A nanobody against an archaeal PhoU domain-containing protein

The surface this nanobody covers is mostly helical. One stretch of helix presents charged side chains beside aromatic and aliphatic ones, a short charged loop follows, and a further helical stretch completes the site. The target is a PhoU domain-containing protein from a Candidatus Lokiarchaeota archaeon. Every structure and every outcome described here is computed, and none is measured.

Target sequence: MGLKVYPFEIFDDIKADLKKINNLCLEAVENLVEMINLMETDFDTAYKKSFHIETLKRSARDAKFKVLGLVYQKPEEKSLRVYLTSKICIKMFDMIVRSEEISDFLRSLIVKYPSK

Starting nanobody sequence: EVQLVESGGGLVQAGGSLRLSCAASGFTVSSNYMYWYRQAPGKEREWVAAIDSDGYTSYADSVKGRFTISRDNSKNTVYLQMNSLKPEDTAVYYCNVFRDPGSPSADAYWGQGTQVTVSS

The predicted pose of the binder on its target:
């Protein structure tokens, strides 16, 4: 948490929600890596990981809507600060979406090619 | 040209219900993130509810469980169903779209607002 972004600062009222999205993004990627490793040894646990990643995406989507809602109501709507905050938020959420898409693909492989 | 027109506001007793409408033109509501905001007298504007292109909905904590955002794509209209209304819900309610979020050319578009007054 000691990150300080200069020359612009993250809006005080949305810092916690951006941190939440960042943490959900990290957890989604970590769970995806675990799912990939489990594809060789434990299809059941890998399958369950895919639903957890889906849950992480839903939580991140709620936080994203809150961040964007707060950013868009700022009086300086067309500022660099508003643009960068919204861009960071959207890009972090996109990483979770990509992770969930990959996990979806892996889940379909589990169903199609059951381990023997 | 983008236009948003809110309607359905009025005076209602605490515990009552109202349904707000936001008729949109100049863009497709189902391809955008749509928001409801409100602004009480002397307060800053605050977001209330949102719906995305997939139909996923999100709510501010103060209205969760009481308000429902929805849309009718055939009428290009977004709705806010407000139940169990409280005096603190008294505000002007605004519909909003923010086009091309995360782009340098992104623009916010607001309706004129509709007054909701909840009496005790």
């Amino acid at each position: 948490m000691g990150l300080k972004v200069y020359p612009f600062e993250i809006f005080d009222d949305i810092k916690a929600d951006l941190k939440k999205i960042n943490n959900l993004c990290l957890e989604a990627v970590e769970n995806l890596v675990e799912m990939i490793n489990l594809m060789e040894t434990d299809f059941d646990t890998a399958y369950k990981k895919s639903f957890h990643i889906e849950t992480l995406k839903r939580s991140a989507r709620d936080a994203k809507f809150k961040v964007l809602g707060l950013v868009y109501q700022k009086p300086e709507e067309k500022s660099l600060r508003v643009y960068l905050t919204s861009k960071i938020c959207i890009k972090m959420f996109d990483m979770i979406v990509r992770s969930e898409e990959i996990s979806d693909f892996l889940r379909s492989l589990i169903v199609k090619y059951p381990s023997k | 040209e983008v236009q948003l027109v809110e309607s359905g506001g009025g005076l209602v007793q605490a515990g009552g219900s109202l349904r707000l409408s936001c008729a949109a033109s100049g863009f497709t509501v189902s391809s955008n993130y749509m928001y409801w905001y409100r602004q009480a007298p002397g307060k800053e504007r605050e977001w209330v509810a949102a719906i995305d292109s997939d139909g996923y909905t999100s709510y501010a904590d103060s209205v969760k469980g009481r308000f429902t955002i929805s849309r009718d794509n055939s009428k290009n209209t977004v709705y806010l169903q407000m139940n169990s209304l409280k005096p603190e819900d008294t505000a002007v309610y605004y519909c909003n779209v923010f086009r091309d979020p995360g782009s340098p050319s992104a623009d916010a578009y607001w309706g004129q607002g509709t007054q909701v007054t909840v009496s005790s």

Residues are numbered sequentially along each chain, without an antibody numbering scheme. In the starting model, the binder's Y33, Y35, A50, D52, Y56 and S58 gather around target F65. Framework residues Y37 and W47 lie over target G69, and CDR3 reaches target Y72, K78, Y83 and I90. All mutations are in the binder. Each mutant is made from, and compared with, the parent sequence, meaning the best design so far.

1. T57V is predicted to bind about as well as the parent sequence, which is kept. This CDR2 threonine only grazes target D62, and so does valine. Exchanging a hydroxyl for a methyl group probably matters little where neither has a close partner.

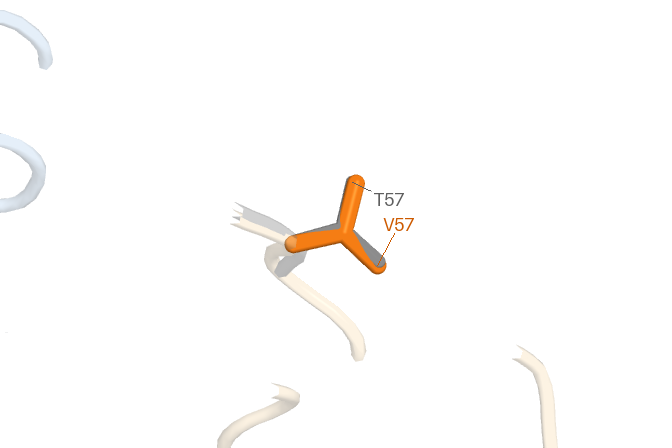
T57V, with no target residue near enough to draw; in close-ups the old side chain is gray, the new one orange and target residues blue. Only one of the repeated predictions is pictured each time, with dashes for its possible hydrogen bonds; only those that persist from model to model count as bonds in the text.

2. Y56R/F98I comes out ahead in the prediction and becomes the parent sequence. In CDR2, R56 still rests against target R61, but gives up the tyrosine's hydrogen bonds to target D62 and the R58 backbone, and brings positive charge near target K57 and R61. In CDR3, F98 lay against target Y72, whereas the branched I98 reaches both Y72 and L68. Binder P101 and G102 also engage Y72, while the salt bridge from binder D107 to target K78 disappears. The CDR3 fit looks the likelier source of the gain, but the mutations are not tested separately.

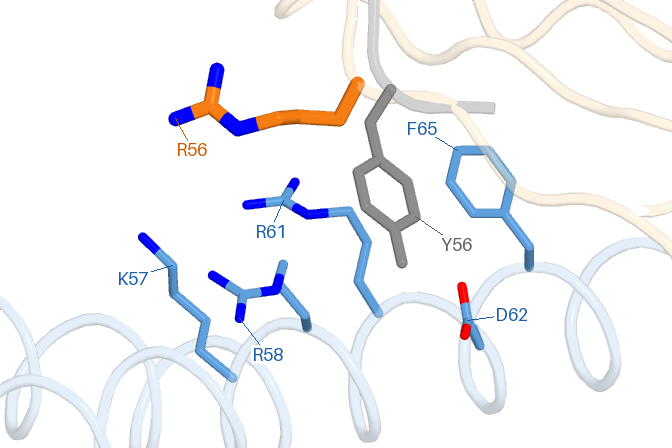
Y56R beside target K57, R58, R61, D62 and F65.

3. I51W/P101F is predicted to bind far worse. In the parent sequence, I51 of CDR2 is at the fringe of target F65, and P101 of CDR3 sits against target L68 and Y72. The mutant yields no reliable bound arrangement, so there are no new contacts to interpret. Either large ring could be responsible.

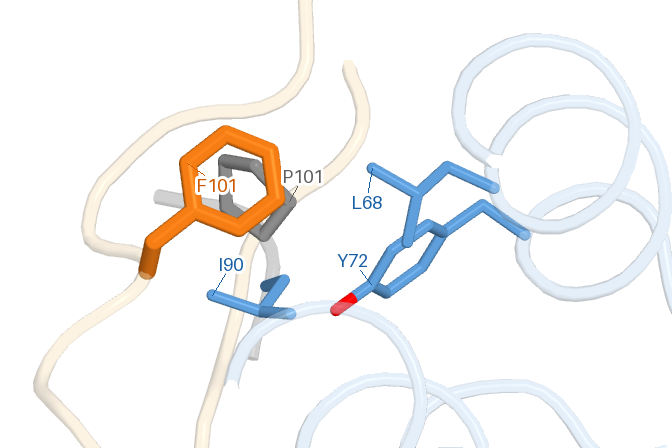
P101F with target L68, Y72 and I90.

4. D54E leaves the prediction essentially unchanged and is not adopted. Although D54 paired with target R61 in the starting model, this CDR2 residue has no consistent partner in the parent sequence, and the longer glutamate finds none either. A backbone hydrogen bond between binder A106 and target K78 is lost without evident cost.

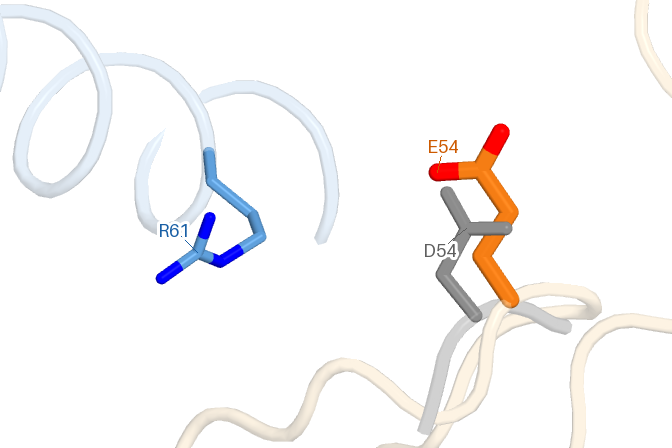
D54E near target R61.

5. With Y33S, the mutant comes out behind in the prediction. The CDR1 tyrosine lays its ring against target F65 and L68 and hydrogen-bonds to target K64. Serine is too short for this and only brushes F65. Nearby, binder Y35 loses its hydrogen bonds to the target backbone at F65 and G69, which suggests that Y33 also helps seat its neighbor.

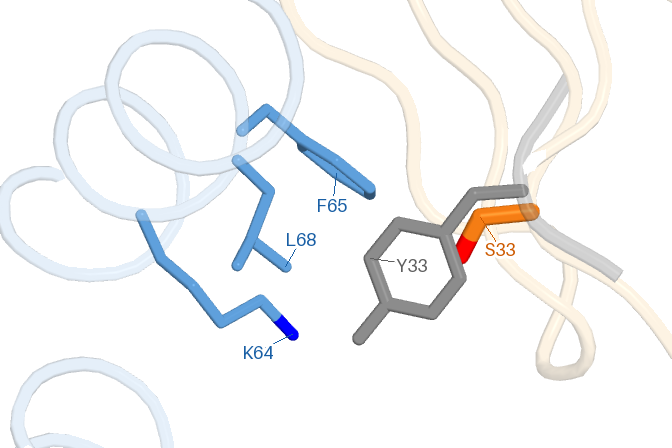
Y33S with target K64, F65 and L68.

6. R56D is predicted to bind better, and the mutant becomes the parent sequence. Arginine placed a positive charge beside target K57 and R61. Aspartate keeps the contact with R61 and forms a salt bridge to it, while binder D52 gains a salt bridge to target K64. Replacing repulsion with attraction at this basic patch is the natural explanation.

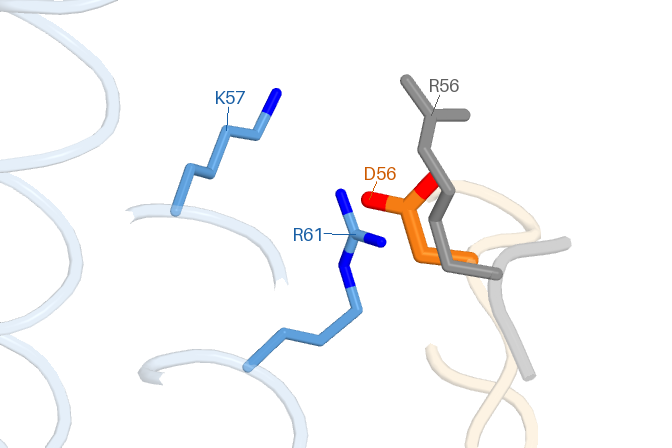
R56D beside target K57 and R61.

7. P101G falls far behind in the prediction. Proline fits against target L68, Y72 and I90, whereas glycine makes only faint contact with Y72 and I90. Binder Y33 also loses its hold on target K64 and F65. Removing the ring takes away nonpolar surface and probably loosens CDR3. A restored salt bridge from binder D107 to target K78 does not compensate.

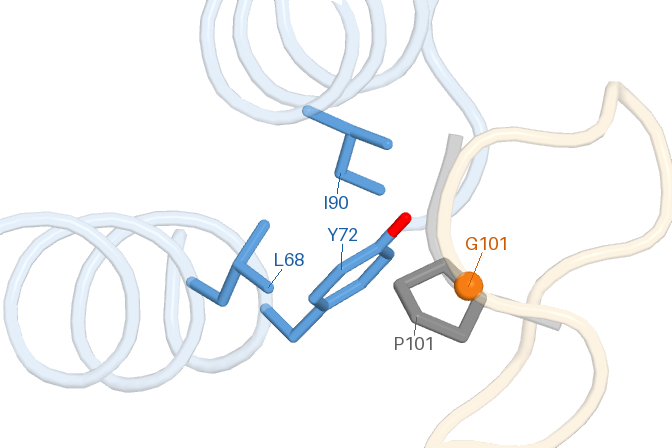
P101G with target L68, Y72 and I90.

8. The CDR2 mutant D52W/S58L is predicted to bind much worse. Tryptophan still meets target F65 but cannot keep the aspartate's salt bridge to target K64. Leucine lies against target D62 and F65, as serine did, without the hydrogen bond to D62. Both mutations replace a small polar group with hydrophobic bulk beside a charged residue, and their shares of the loss are unknown.

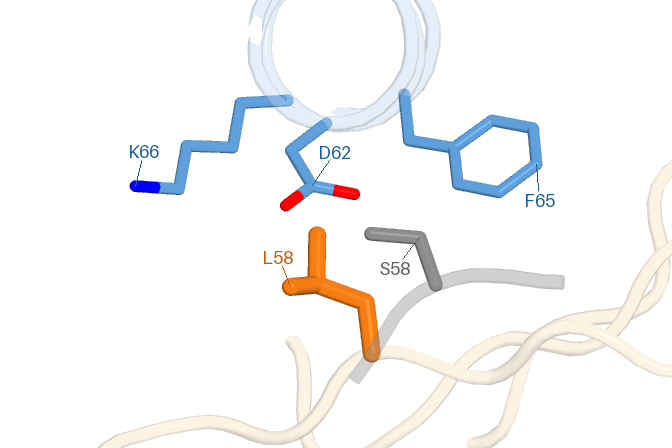
S58L with target D62, F65 and K66.

9. Y33M/G102D is predicted to bind worse. Methionine preserves the nonpolar contact with target F65 and L68, but loses the hydrogen bond to target K64. In CDR3, the backbone of G102 hydrogen-bonds to target Y72, S86 and K87. D102 keeps none of this and only skims target Y83, K87 and I90. The close backbone approach may require glycine, although the change at 33 could also account for the result.

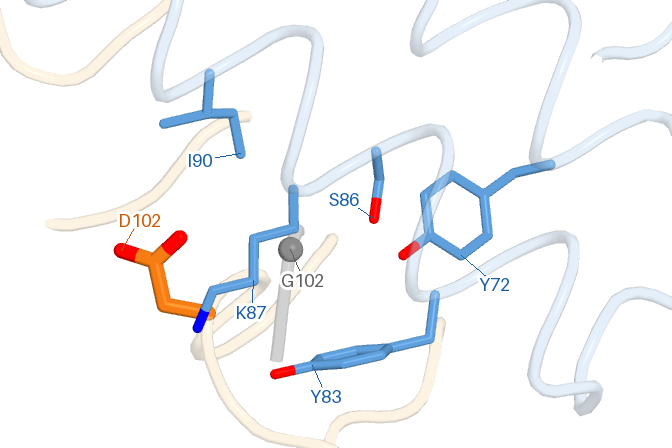
G102D with target Y72, Y83, S86, K87 and I90.

10. S58N/D107E comes out far behind in the prediction. Asparagine remains against target D62 and F65 but lacks the serine's hydrogen bond to D62. In CDR3, E107 reaches target K78 and forms a salt bridge where D107 was barely in contact. Elsewhere, binder Y37 loses its hydrogen bond to target Q73, and binder P101 leaves target L68. Crowding at 58 is a plausible cause, though neither mutation is isolated.

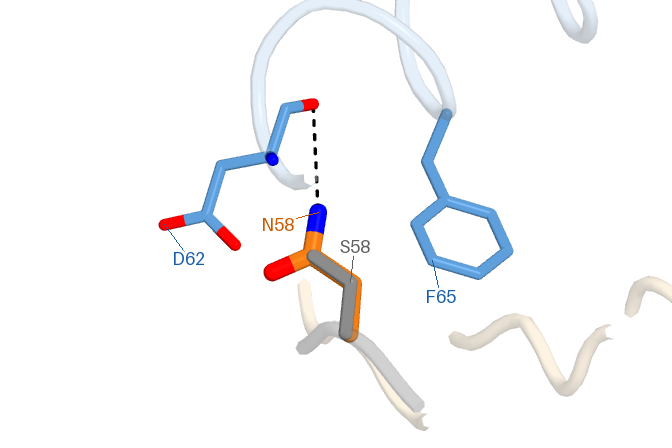
S58N with target D62 and F65.

11. For S58G, the prediction is better binding, and this mutant is carried forward as the parent sequence. Glycine gives up the hydrogen bond to target D62 and hardly meets D62 or F65. However, the framework residue W47 now settles against target D62, F65 and K66. Removing the serine side chain apparently makes room for the tryptophan, which seems to be worth more than the lost bond.

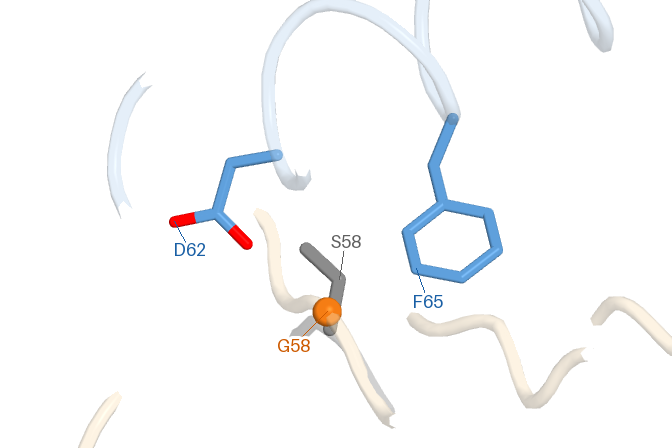
S58G with target D62 and F65.

12. S103P is predicted to bind far worse. This CDR3 serine is at the edge of target Y83, and proline makes fuller contact with it. Yet binder G102 loses its backbone hydrogen bond to target Y72, binder I98 leaves target L68, and binder Y33 leaves target F65. Proline restricts backbone angles and may force the loop into a less suitable shape.

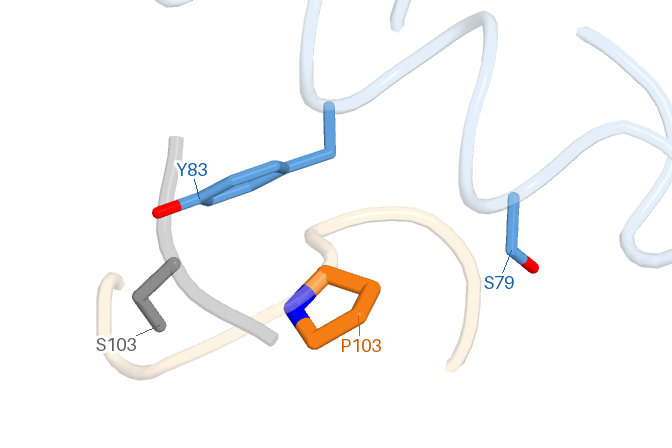
S103P with target S79 and Y83, the old binder superimposed on the new pose.

13. P101R comes out behind in the prediction. Arginine lies against target Y72, as proline does, but the surrounding fit weakens. Binder I98 loses target L68, binder Y37 loses its close fit to target G69, and the G102 backbone no longer bonds to target K87. As with glycine, the loss of proline's compact, rigid ring may be the cause.

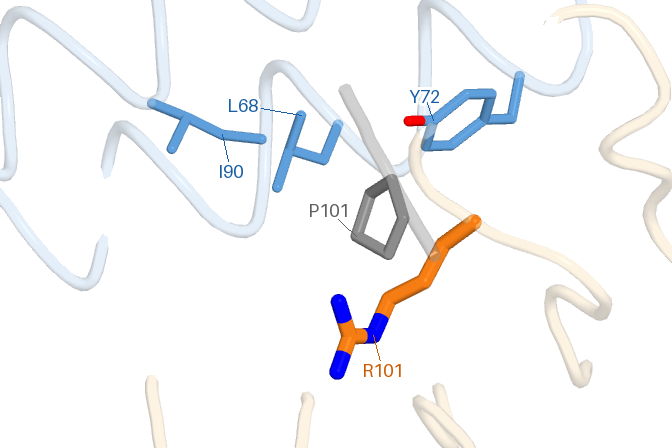
P101R with target L68, Y72 and I90.

14. The mutant D107R is predicted to bind worse. Aspartate sits loosely beside target E77 and K78, while arginine brings a like charge close to K78. Binder P101 also loses contact with target Y72, and G102 its bond to target K87. Repulsion may be displacing CDR3, so even a residue with little contact can matter through its charge.

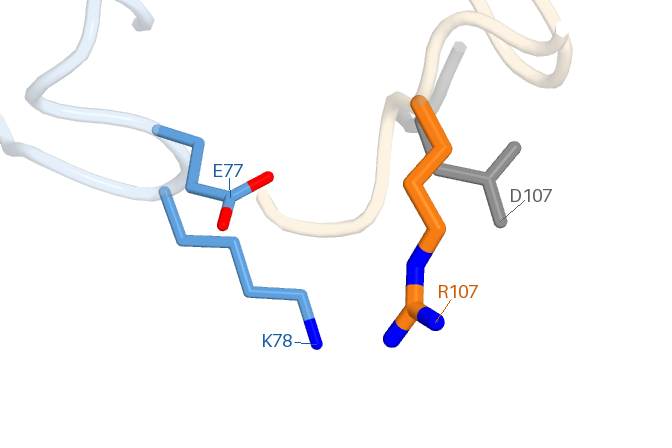
D107R beside target E77 and K78.

15. D52G/G58Y finishes far behind in the prediction. G52 loses the salt bridge to target K64 and most of the contact with target F65. Y58 spreads over target R61, D62 and F65, but binder W47 comes away from D62 and F65. This reverses much of what S58G brought and fits the idea that 58 must leave room, though the missing salt bridge may contribute as well.

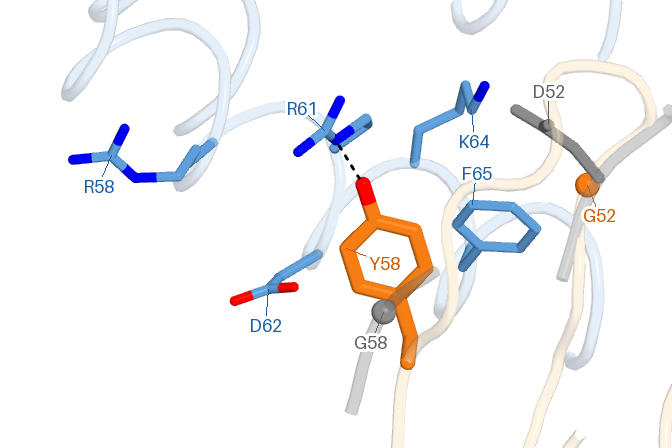
G58Y and D52G with target R58, R61, D62, K64 and F65.

16. S103N comes out level with the parent sequence in the prediction and is not retained. Asparagine exchanges the serine's marginal contact with target Y83 for a hydrogen bond to target K87. Such a bond may gain little if water serves both partners equally well. Unlike proline, asparagine leaves the backbone flexible.

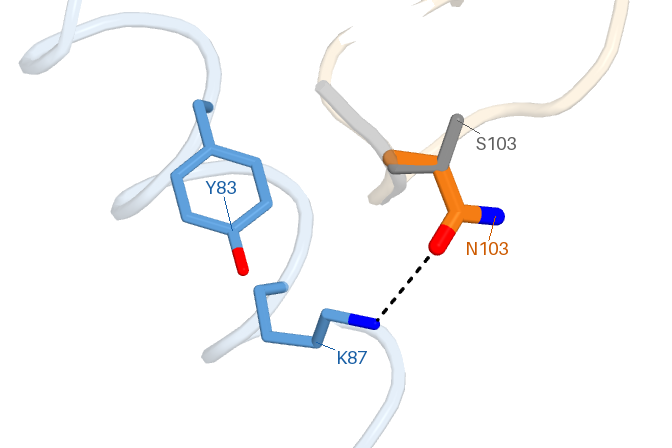
S103N with target Y83 and K87.

17. Y35W/T57K is predicted to bind much worse. In CDR1, Y35 lies on target F65 and G69 and hydrogen-bonds to their backbone. Tryptophan adds contact with target L68 but loses those bonds, and binder I98 is parted from L68. K57, like the threonine, stays at the margin of target R61, D62 and F65. The contacts point toward Y35W, although a lysine near the basic patch cannot be excluded.

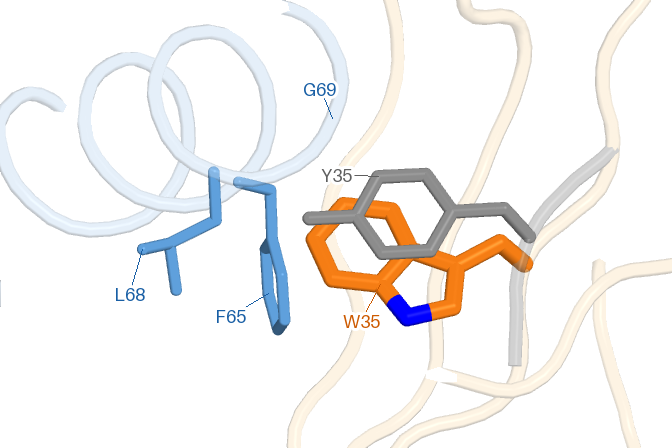
Y35W with target F65, L68 and G69.

18. Y59K/P101W comes out behind in the prediction. Position 59 of CDR2 bonds to target D62 through its backbone, and lysine preserves this. W101 keeps target Y72 and adds L68, but binder I98 loses L68 and binder Y37 loses its hold on target G69. Binder D61 also ends up near the like-charged target D62. The large ring may displace existing contacts, though its effect is not separated from that of Y59K.

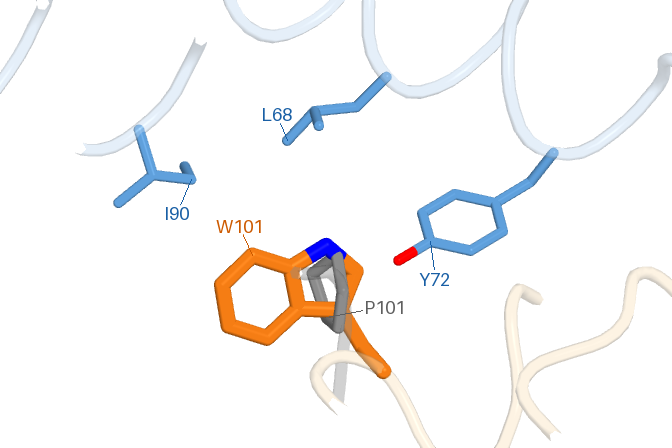
P101W with target L68, Y72 and I90.

The best design is the parent sequence established in mutant 11. It carries Y56D/S58G/F98I relative to the start, has a confidently modelled interface, and is predicted to bind far better than the starting nanobody.

Final nanobody sequence: EVQLVESGGGLVQAGGSLRLSCAASGFTVSSNYMYWYRQAPGKEREWVAAIDSDGDTGYADSVKGRFTISRDNSKNTVYLQMNSLKPEDTAVYYCNVIRDPGSPSADAYWGQGTQVTVSS

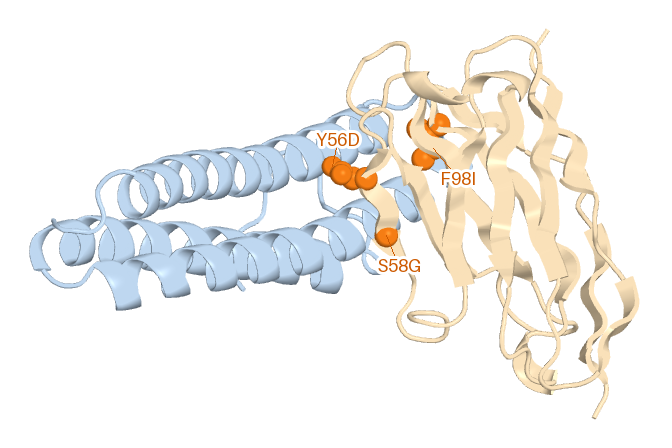
The whole final complex, with the target pale blue, the binder pale orange and the side chains that differ from the start as orange spheres.

The predictions favor a binder that fits closely around target F65, L68, G69 and Y72. Tyrosines at binder positions 33, 35 and 37 combine ring contact with hydrogen bonds to target K64, the helix backbone and Q73. W47 covers target D62, F65 and K66, and glycine at 58 appears to give it room. Acidic residues suit the basic side of the site, with D52 pairing with target K64 and D56 lying against target R61.

In CDR3, the favored arrangement has the branched I98 against target L68 and Y72, the rigid P101 against Y72, and G102 offering its backbone to target Y72, S86 and K87. Conservative changes at binder positions 54, 57 and 103 make little predicted difference.

The predictions argue against positive charge at 56 or 107, proline at 103, a small residue at 33, and replacing P101. Larger residues at 35, 52, 58 and 102 also fare poorly, although each appears only alongside another mutation. A salt bridge to target K78 recurs in mutants that come out behind, so it seems no substitute for the fit around F65 and Y72.